A nanobody against an acidic helical face of acyl carrier protein

The surface of this bacterial acyl carrier protein poses a mixed chemical problem. Its helices expose leucine, valine and methionine side chains among many carboxylates, so a binder has to cover a hydrophobic patch while accommodating the negative charge around it. Every structure and outcome here is computed, reflecting how a model sees the interface, and none is a measurement.

Target sequence: MDVLETVKEIIAEELMLDEDEVTAEATFDDLGADSLDIVEIVMAFEDEFDVEIPDEDAEEIQTVQDAVDYINDLL

Starting nanobody: QVQLQESGGGLVQAGGSLRLSCKASGIIFSLYDMTWYRQAPGKERELVALIRPDGKARTVDSVKGRFTISRDNVQNTVYLEMNNLKPEDTAVYYCNAVDRRERLDYWGQGTQVTVSS

Modelled complex:
């Protein structure tokens, strides 16, 4: 499983973007995510990777790469 | 006809508690994510909490540990338990039902919560 590719697919799906628009360096704000979008994305990560992401940790995830790094540390 | 009707708002002293309810009709409630938003005077409406059909829930940091969202899929009702209320929690609280697959959402009329210091 390619964590980066899966994370990009989830974010693109939730935000109605092409995967090419979801770069590793982008913040969720850069991609146009509002608060509901971010909550839905984090919950989608939890489902896909079968992990729990505490709220404190979710607040520290600001870029696509941050999400990838966080999930890789859990797997 | 889709209707979301909030209730349970009111005036409470700081440190107090309130329980908000939102009764839904005209939708298949068990298919919807349910959310609470709030809007304070002069501010933008902000997300407070979300609960999925299966009961998985998240709350925002500003209310973490004080507010709990829950749902009853038999009664078609979502709740917001608000404890240790603060004056900054004063707002109109809105219930929102979201079908992300169909890209539909519905809003209630709102219920006023006022927390006096």
């Amino acid at each position: 499983m390619d964590v980066l590719e899966t994370v990009k697919e989830i974010i693109a799906e939730e935000l109605m973007l092409d995967e090419d628009e979801v770069t590793a360096e982008a913040t969720f704000d850069d991609l146009g995510a509002d608060s509901l979008d971010i909550v839905e994305i984090v919950m989608a990560f939890e489902d896909e990777f079968d992990v729990e992401i505490p709220d404190e940790d979710a607040e520290e995830i600001q870029t696509v790469q941050d999400a990838v790094d966080y999930i890789n540390d859990l797997l | 006809q889709v209707q979301l009707q909030e209730s349970g708002g009111g005036l409470v002293q700081a440190g107090g508690s309130l329980r908000l309810s939102c009764k839904a009709s005209g939708i298949i409630f068990s298919l919807y994510d349910m959310t609470w938003y709030r809007q304070a005077p002069g501010k933008e409406r902000e997300l407070v909490a979300l609960i999925r059909p299966d009961g998985k829930a998240r709350t925002v940091d500003s209310v973490k540990g004080r507010f709990t969202i829950s749902r009853d899929n038999v009664q078609n009702t979502v709740y917001l338990e608000m404890n240790n209320l603060k004056p900054e929690d004063t707002a109109v609280y809105y219930c929102n039902a979201v079908d992300r697959r169909e890209r539909l959402d519905y809003w209630g009329q709102g219920t006023q919560v006022t927390v006096s210091s």

Numbering runs sequentially along each chain, without an antibody scheme. Substitutions are always in the binder, and each mutant is built on and compared with the baseline, the best design so far.

At the start, the binder's CDR2 residues Leu50, Arg52, Lys56 and Arg58 surround target Met43, with the basic ones reaching the target's Glu46, Asp47 and Asp55. Framework Leu47 lies against target Ser35 and Leu36. In CDR3, Arg100 pairs with target Glu14 and Arg103 touches target Met16. The binder's Asp33 and Asp61 both sit near like charges.

The first mutant, Arg52→Ala + Arg58→Lys + Arg100→Asp, is predicted to be deleterious. In the baseline, these arginines form salt bridges to the target: Arg52 to Asp47, Arg58 to Glu46 and Asp55, and Arg100 to Glu14. The mutant cannot be placed reliably, so its contacts are unknown. Removing one positive charge and reversing another plausibly suits this acidic face poorly, though no single substitution can be blamed.

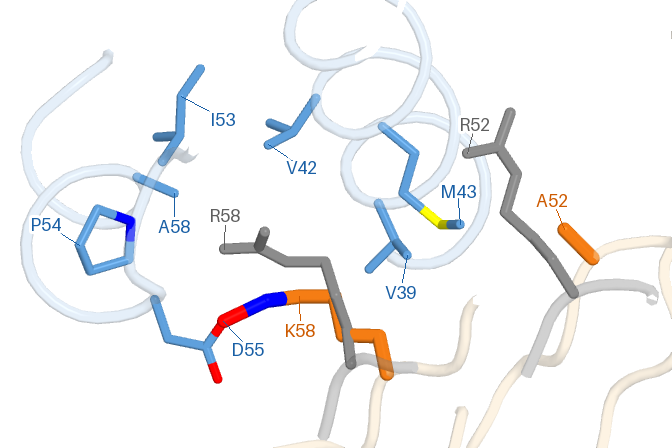
Binder Arg58→Lys and Arg52→Ala near target Val39, Met43 and Asp55, with old side chains in gray, new ones in orange and target residues in blue. Dashes in these pictures mark polar contacts in a single prediction; some don't hold up in repeat predictions, and the text doesn't count them.

Asp33→Arg + Met34→Phe + Arg52→Phe is inferior by the score. Binder Asp33 sits near target Glu40, where a positive charge might seem welcome, and binder Met34 has no consistent contact. Phenylalanine at 52 cannot keep the salt bridge to target Asp47. With the binding orientation now uncertain, there are no new contacts to interpret.

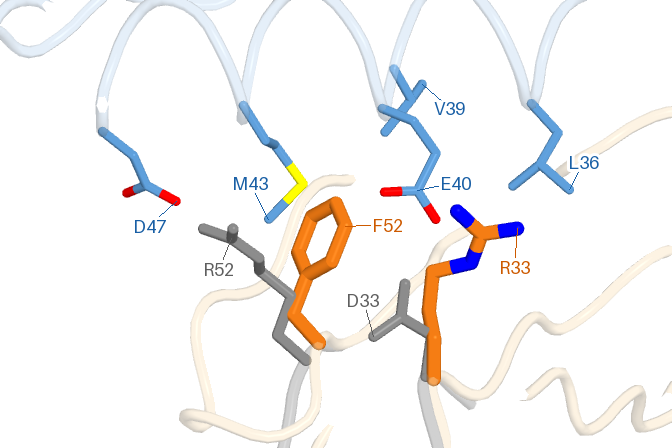
Binder Arg52→Phe and Asp33→Arg, laid onto the baseline pose near target Glu40, Met43 and Asp47.

With Asp33→Arg + Arg52→Phe alone, predicted binding is again weaker. The model still finds no dependable arrangement, so the substitution at Met34 is not needed for the loss. Either the arginine or the aromatic ring may fit badly near target Glu40 and Met43.

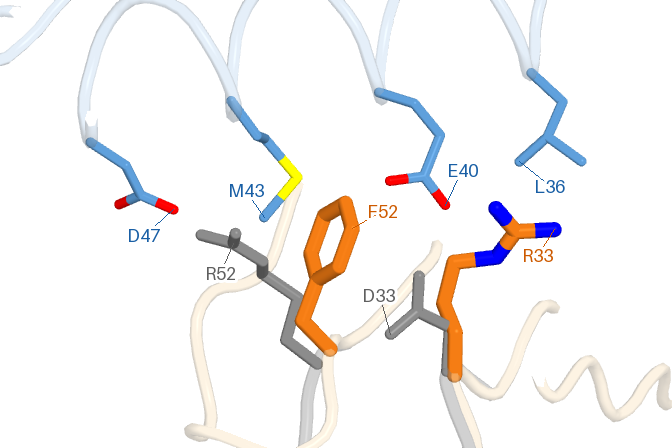
Binder Arg52→Phe and Asp33→Arg, superposed on the baseline pose with target Leu36, Glu40, Met43 and Asp47.

Arg100→Tyr is predicted to be neutral, and the baseline stays. This CDR3 position gives up its salt bridge to target Glu14, but the tyrosine lies against the target's Leu36 and Glu40 and hydrogen-bonds to its Asp37. The new contacts appear to offset the lost one, so a positive charge is dispensable here in this background.

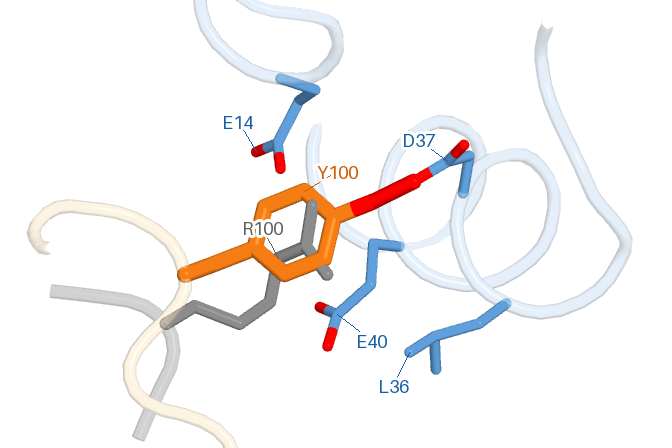
Binder Arg100→Tyr among target Glu14, Leu36, Asp37 and Glu40.

Leu50→Ala + Thr59→Ile leaves the score about level and is not kept. Leucine rests against target Val39, Glu40 and Met43, whereas alanine only grazes the target's Leu36 and Val39. Position 59 stays at the fringe of target Asp55. Binder Lys56, Arg58 and Asp61 gain contact with target Asp47, Val42 and Asp55, respectively, which may compensate for the smaller side chain.

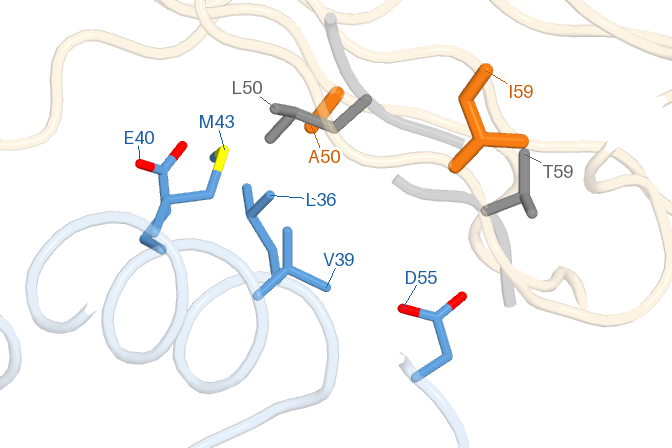
Binder Leu50→Ala and Thr59→Ile with target Leu36, Val39, Met43 and Asp55.

Arg58→Trp is predicted to be beneficial and becomes the baseline. Arginine touches the target's Val39 and Met43, pairs with its Glu46 and Asp55, and hydrogen-bonds to its Ile53 backbone. Tryptophan keeps the Val39 contact and forms a hydrogen bond to Asp55. Nearby, binder Val98 gains contact with target Leu36 and binder Asp61 with target Asp55, while binder Leu47 leaves target Ser35 and binder Leu50 leaves target Val39. The gain despite lost salt bridges suggests that a broad ring with an NH donor suits this boundary between hydrophobic and acidic surface.

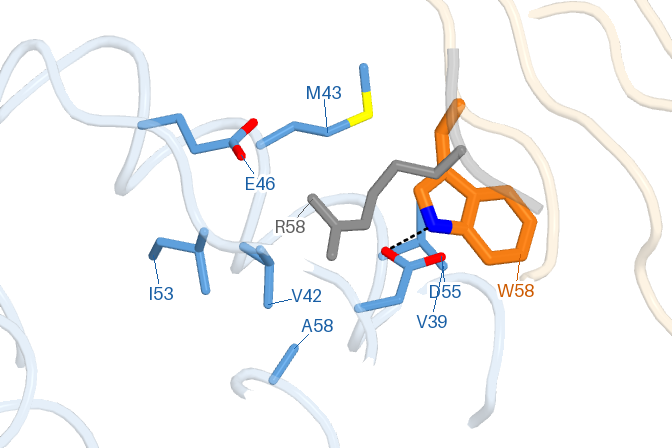
Binder Arg58→Trp beside target Val39, Met43, Glu46 and Asp55.

The pair Arg52→Gln + Lys56→Leu is superior by the score, and both are carried forward. Glutamine retains contact with target Met43 and hydrogen-bonds to target Glu40, replacing arginine's salt bridges to Glu40 and Asp47. Leucine stays against target Met43 and Asp47 but cannot reproduce lysine's pairing with Glu46 and Asp47. Binder Asp61 gains a hydrogen bond to the backbone of target Asp55, as Trp58 loses its bond to that residue and binder Leu47 slips off target Leu36. These contacts do not readily explain the improvement.

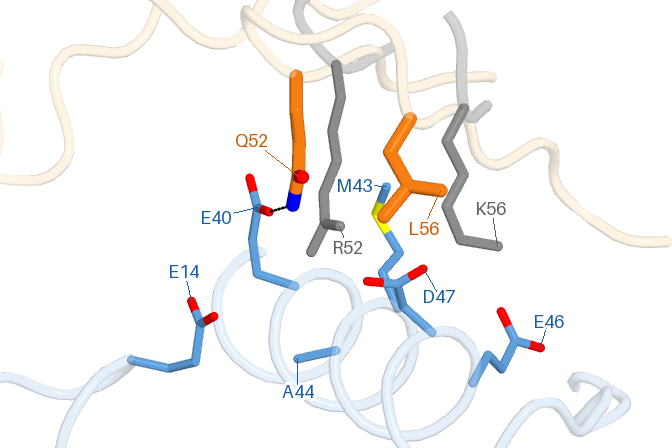
Binder Arg52→Gln and Lys56→Leu near target Glu40, Met43, Glu46 and Asp47.

Asp33→Gly + Leu50→Val + Leu56→Lys gives stronger predicted binding and is the new baseline. Glycine removes the carboxylate near target Glu40. Valine covers target Leu36 and Val39, where leucine covered Leu36, Glu40 and Met43. The restored lysine again pairs with target Glu46 and Asp47 while lying along Met43. Binder Leu47 also regains target Ser35 and Leu36, although Gln52 and Asp61 lose hydrogen bonds and binder Asp54 comes close to target Asp47. Better matching of charge and hydrophobic surface is a reasonable explanation, but the credit belongs to the set.

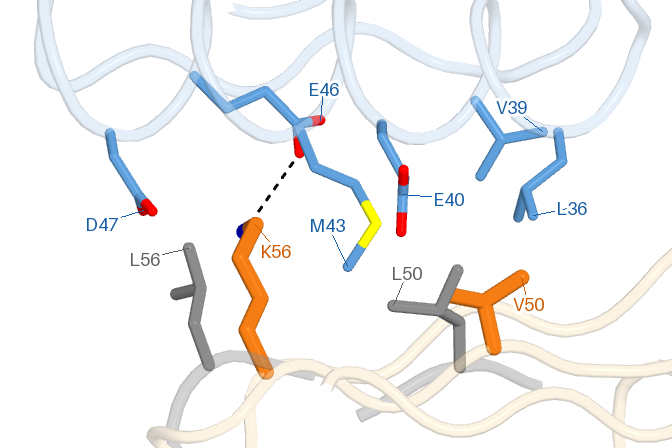
Binder Leu50→Val and Leu56→Lys with target Leu36, Val39, Met43, Glu46 and Asp47.

Gln52→Tyr + Trp58→Met is predicted to be strongly deleterious. In the baseline, both positions touch target Met43, and the tryptophan also covers target Val39 and again hydrogen-bonds to target Asp55. Methionine offers neither that ring nor that donor, and tyrosine adds bulk at 52. Either could be why no trustworthy complex emerges.

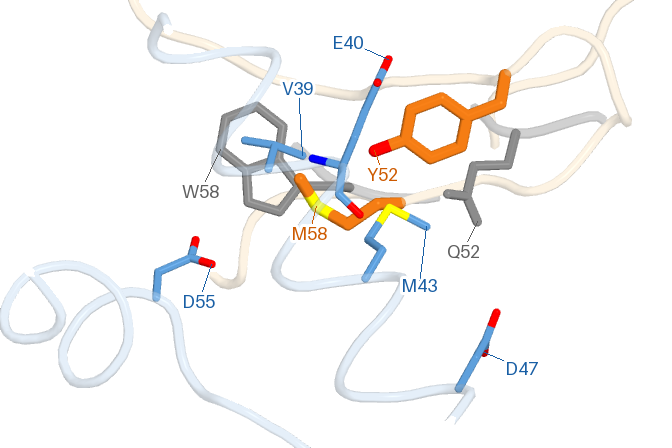
Binder Trp58→Met and Gln52→Tyr near target Val39, Glu40, Met43 and Asp55.

Asp54→Ser + Lys56→Arg + Ala57→Gly scores as inferior. Serine removes the like charge near target Asp47, and arginine keeps the salt bridges to the target's Glu46 and Asp47 while adding a hydrogen bond to its Met43 backbone. Position 57 only brushes Met43 before and after. Binder Gln52 regains its bond to target Glu40, while binder Arg100 loses its salt bridge there. The local contacts look favorable, so the cost may lie in that distant loss or in a more flexible glycine-containing loop.

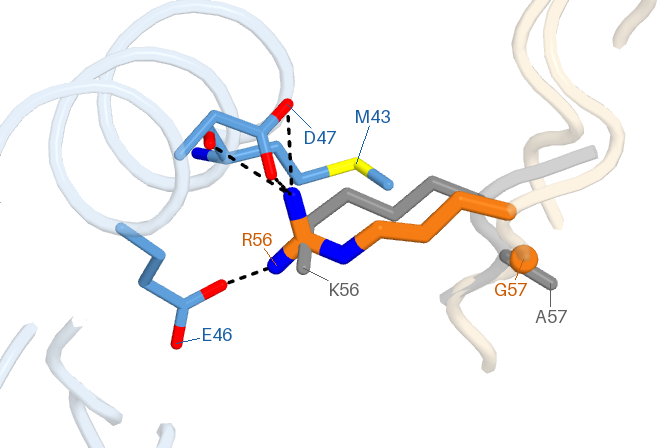
Binder Lys56→Arg and Ala57→Gly beside target Met43, Glu46 and Asp47.

For Val50→Leu + Arg101→Val, predicted binding is much weaker. Leucine keeps target Leu36 but trades Val39 for the acidic Glu40, and position 101 loses its faint contact with target Met16. Binder Thr35 now touches target Leu36, and binder Asp54 moves away from target Asp47. Leucine served at 50 in earlier baselines, so any misfit probably depends on its neighbors, and the substitution at 101 may contribute.

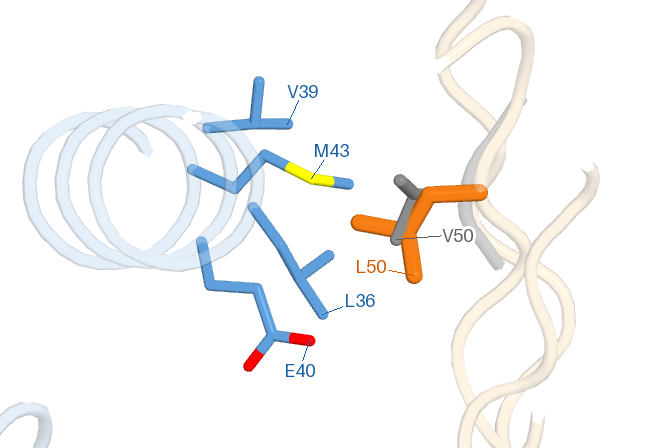
Binder Val50→Leu with target Leu36, Val39, Glu40 and Met43.

Ala57→Val + Val98→Asn + Arg100→Tyr is far inferior by the score. Baseline Arg100 hydrogen-bonds to the backbone of target Glu14 and pairs with target Asp37 and Glu40, whereas tyrosine now only skims Glu14 and Glu40. Asparagine brings a polar group against target Leu36, and Val57 remains marginal to target Met43. Binder Val50 also loses target Val39, and Lys56 packs less against target Asp47. Unlike in the earlier neutral mutant, Tyr100 makes no compensating contacts, which may account for part of the drop.

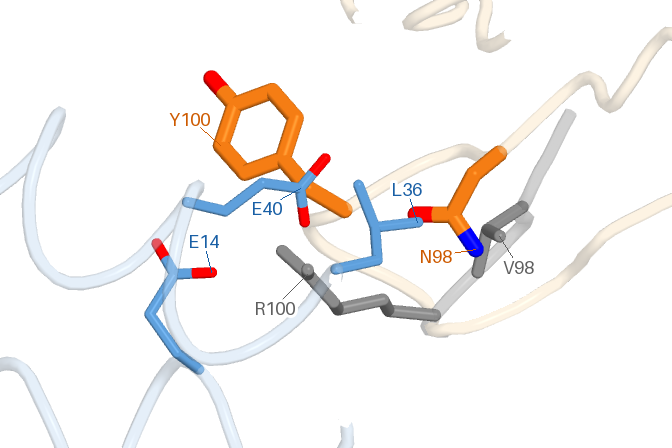
Binder Arg100→Tyr and Val98→Asn near target Glu14, Leu36 and Glu40, with the old binder laid onto the new pose.

Val50→Thr + Ala57→Ile + Arg100→Glu is predicted to be highly deleterious. Glutamate replaces arginine's salt bridges with a negative charge close to target Glu14 and Glu40. The more polar threonine keeps target Leu36 but loses Val39, and Ile57 hardly reaches target Met43. Binder Lys56 also loses its pairing with target Glu46. Repulsion at 100 is a likely contributor, consistent with the earlier mutant carrying aspartate there, though neither isolates it.

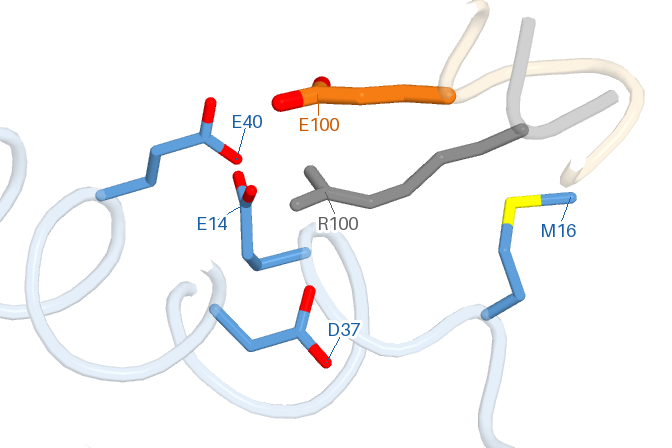
Binder Arg100→Glu among target Glu14, Met16, Asp37 and Glu40.

Predicted binding is far weaker with Gln52→Tyr + Trp58→Arg. The baseline contacts with target Val39, Met43 and Asp55 give way to an unresolved arrangement. Arginine at 58 supported a defined complex in the starting design, which casts suspicion on Tyr52, but tryptophan had already outscored arginine and both changes may cost something.

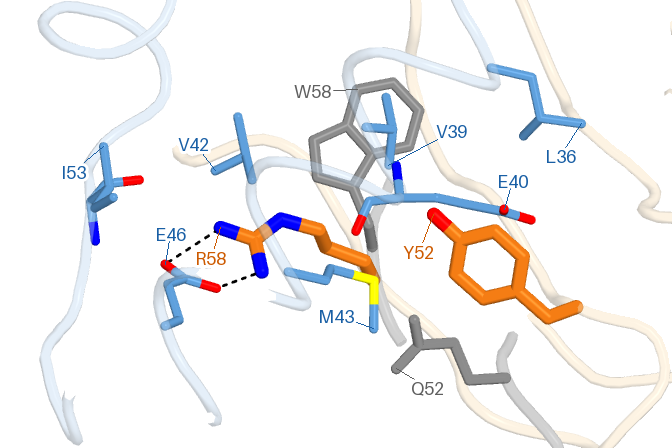
Binder Trp58→Arg and Gln52→Tyr near target Val39, Glu40, Met43 and Glu46.

Lys56→Tyr + Trp58→Ile is inferior by a wide margin, and the model cannot settle on an orientation. Tyrosine lacks the charge that pairs with target Glu46 and Asp47, and isoleucine cannot hydrogen-bond to target Asp55. Since an uncharged leucine was tolerated at 56, the loss of tryptophan or the shape of tyrosine may matter more than charge alone.

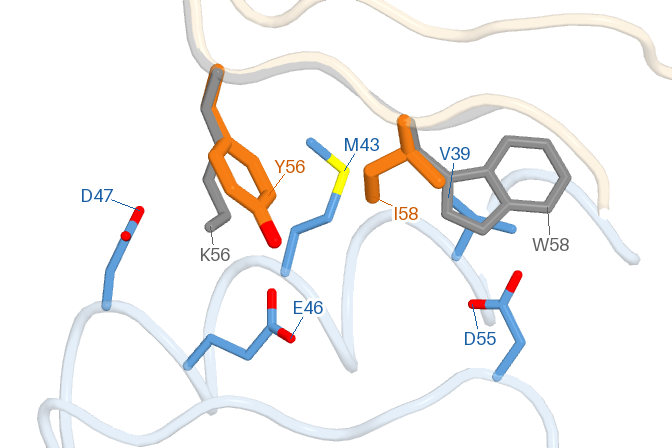
Binder Lys56→Tyr and Trp58→Ile, laid onto the baseline pose with target Val39, Met43, Glu46, Asp47 and Asp55.

Asp54→Tyr + Trp58→Leu + Arg101→Met also brings a large fall in predicted binding. Asp54 had sat near the like charge of target Asp47, and Arg101 only at the edge of target Met16, so Trp58 is the main interface residue removed. Again the complex is undefined. This suggests that hydrophobicity alone is insufficient at 58, although every aliphatic replacement there comes with other substitutions.

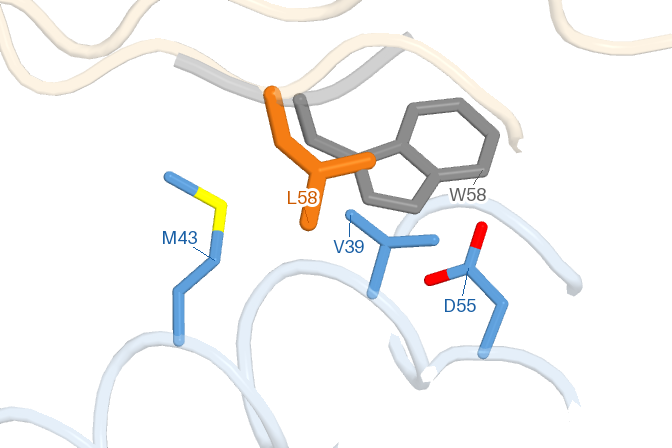
Binder Trp58→Leu beside target Val39, Met43 and Asp55.

Arg100→Lys + Arg101→Glu is predicted to be beneficial and is kept. Lysine preserves the hydrogen bond to the backbone of target Glu14 and the salt bridge to target Glu40. It exchanges target Asp37 for Glu14 as a charge partner and adds contact with target Met16. Position 101 remains peripheral to Met16, which may be why a negative charge is tolerated there. The contacts point to lysine as the source of the gain, but it is not tested alone.

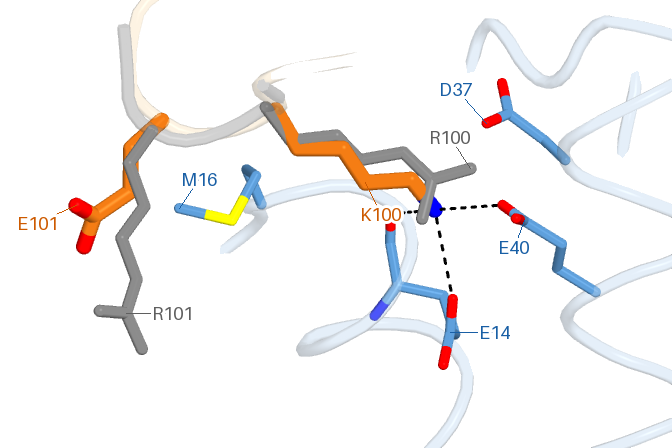
Binder Arg100→Lys and Arg101→Glu near target Glu14, Met16, Asp37 and Glu40.

This mutant is the best design overall, far superior to the start by the score and with a confidently predicted interface. It carries Asp33→Gly + Leu50→Val + Arg52→Gln + Arg58→Trp + Arg100→Lys + Arg101→Glu, with the original Lys56 restored.

Final nanobody: QVQLQESGGGLVQAGGSLRLSCKASGIIFSLYGMTWYRQAPGKERELVAVIQPDGKAWTVDSVKGRFTISRDNVQNTVYLEMNNLKPEDTAVYYCNAVDKEERLDYWGQGTQVTVSS

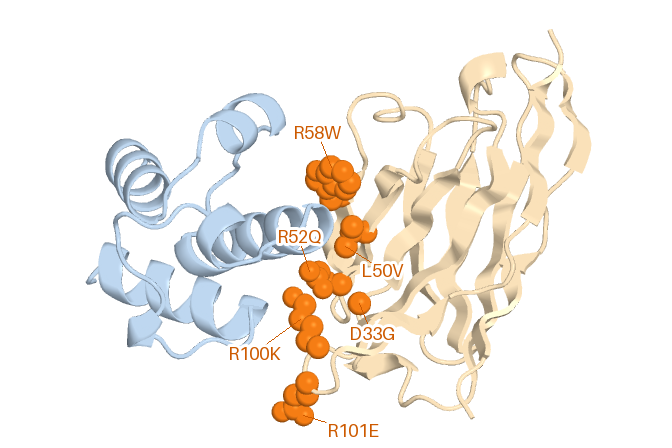
The whole final complex, with the target in pale blue, the binder in pale orange and side chains that differ from the start as orange spheres.

The predictions favor a binder that covers the target's Leu36, Val39 and Met43 and meets the surrounding acids with well-placed donors and positive charges. Binder Leu47 and the compact Val50 supply hydrophobic cover, Gln52 rests on target Met43, and Trp58 spans target Val39 and Met43 while hydrogen-bonding to Asp55, the clearest gain from a single substitution. On the flanks, binder Lys56 pairs with target Glu46 and Asp47, Lys100 with target Glu14 and Glu40, and framework Lys64 with target Asp55.

The predictions disfavor aromatic residues at binder position 52, acids at 100, and replacement of Trp58 or Ala57, though most of that evidence comes from combined substitutions. They do not simply reward positive charge: the best design sheds several arginines and leaves binder Asp54 and Asp61 near target carboxylates. Where each charge sits appears to matter more than the total.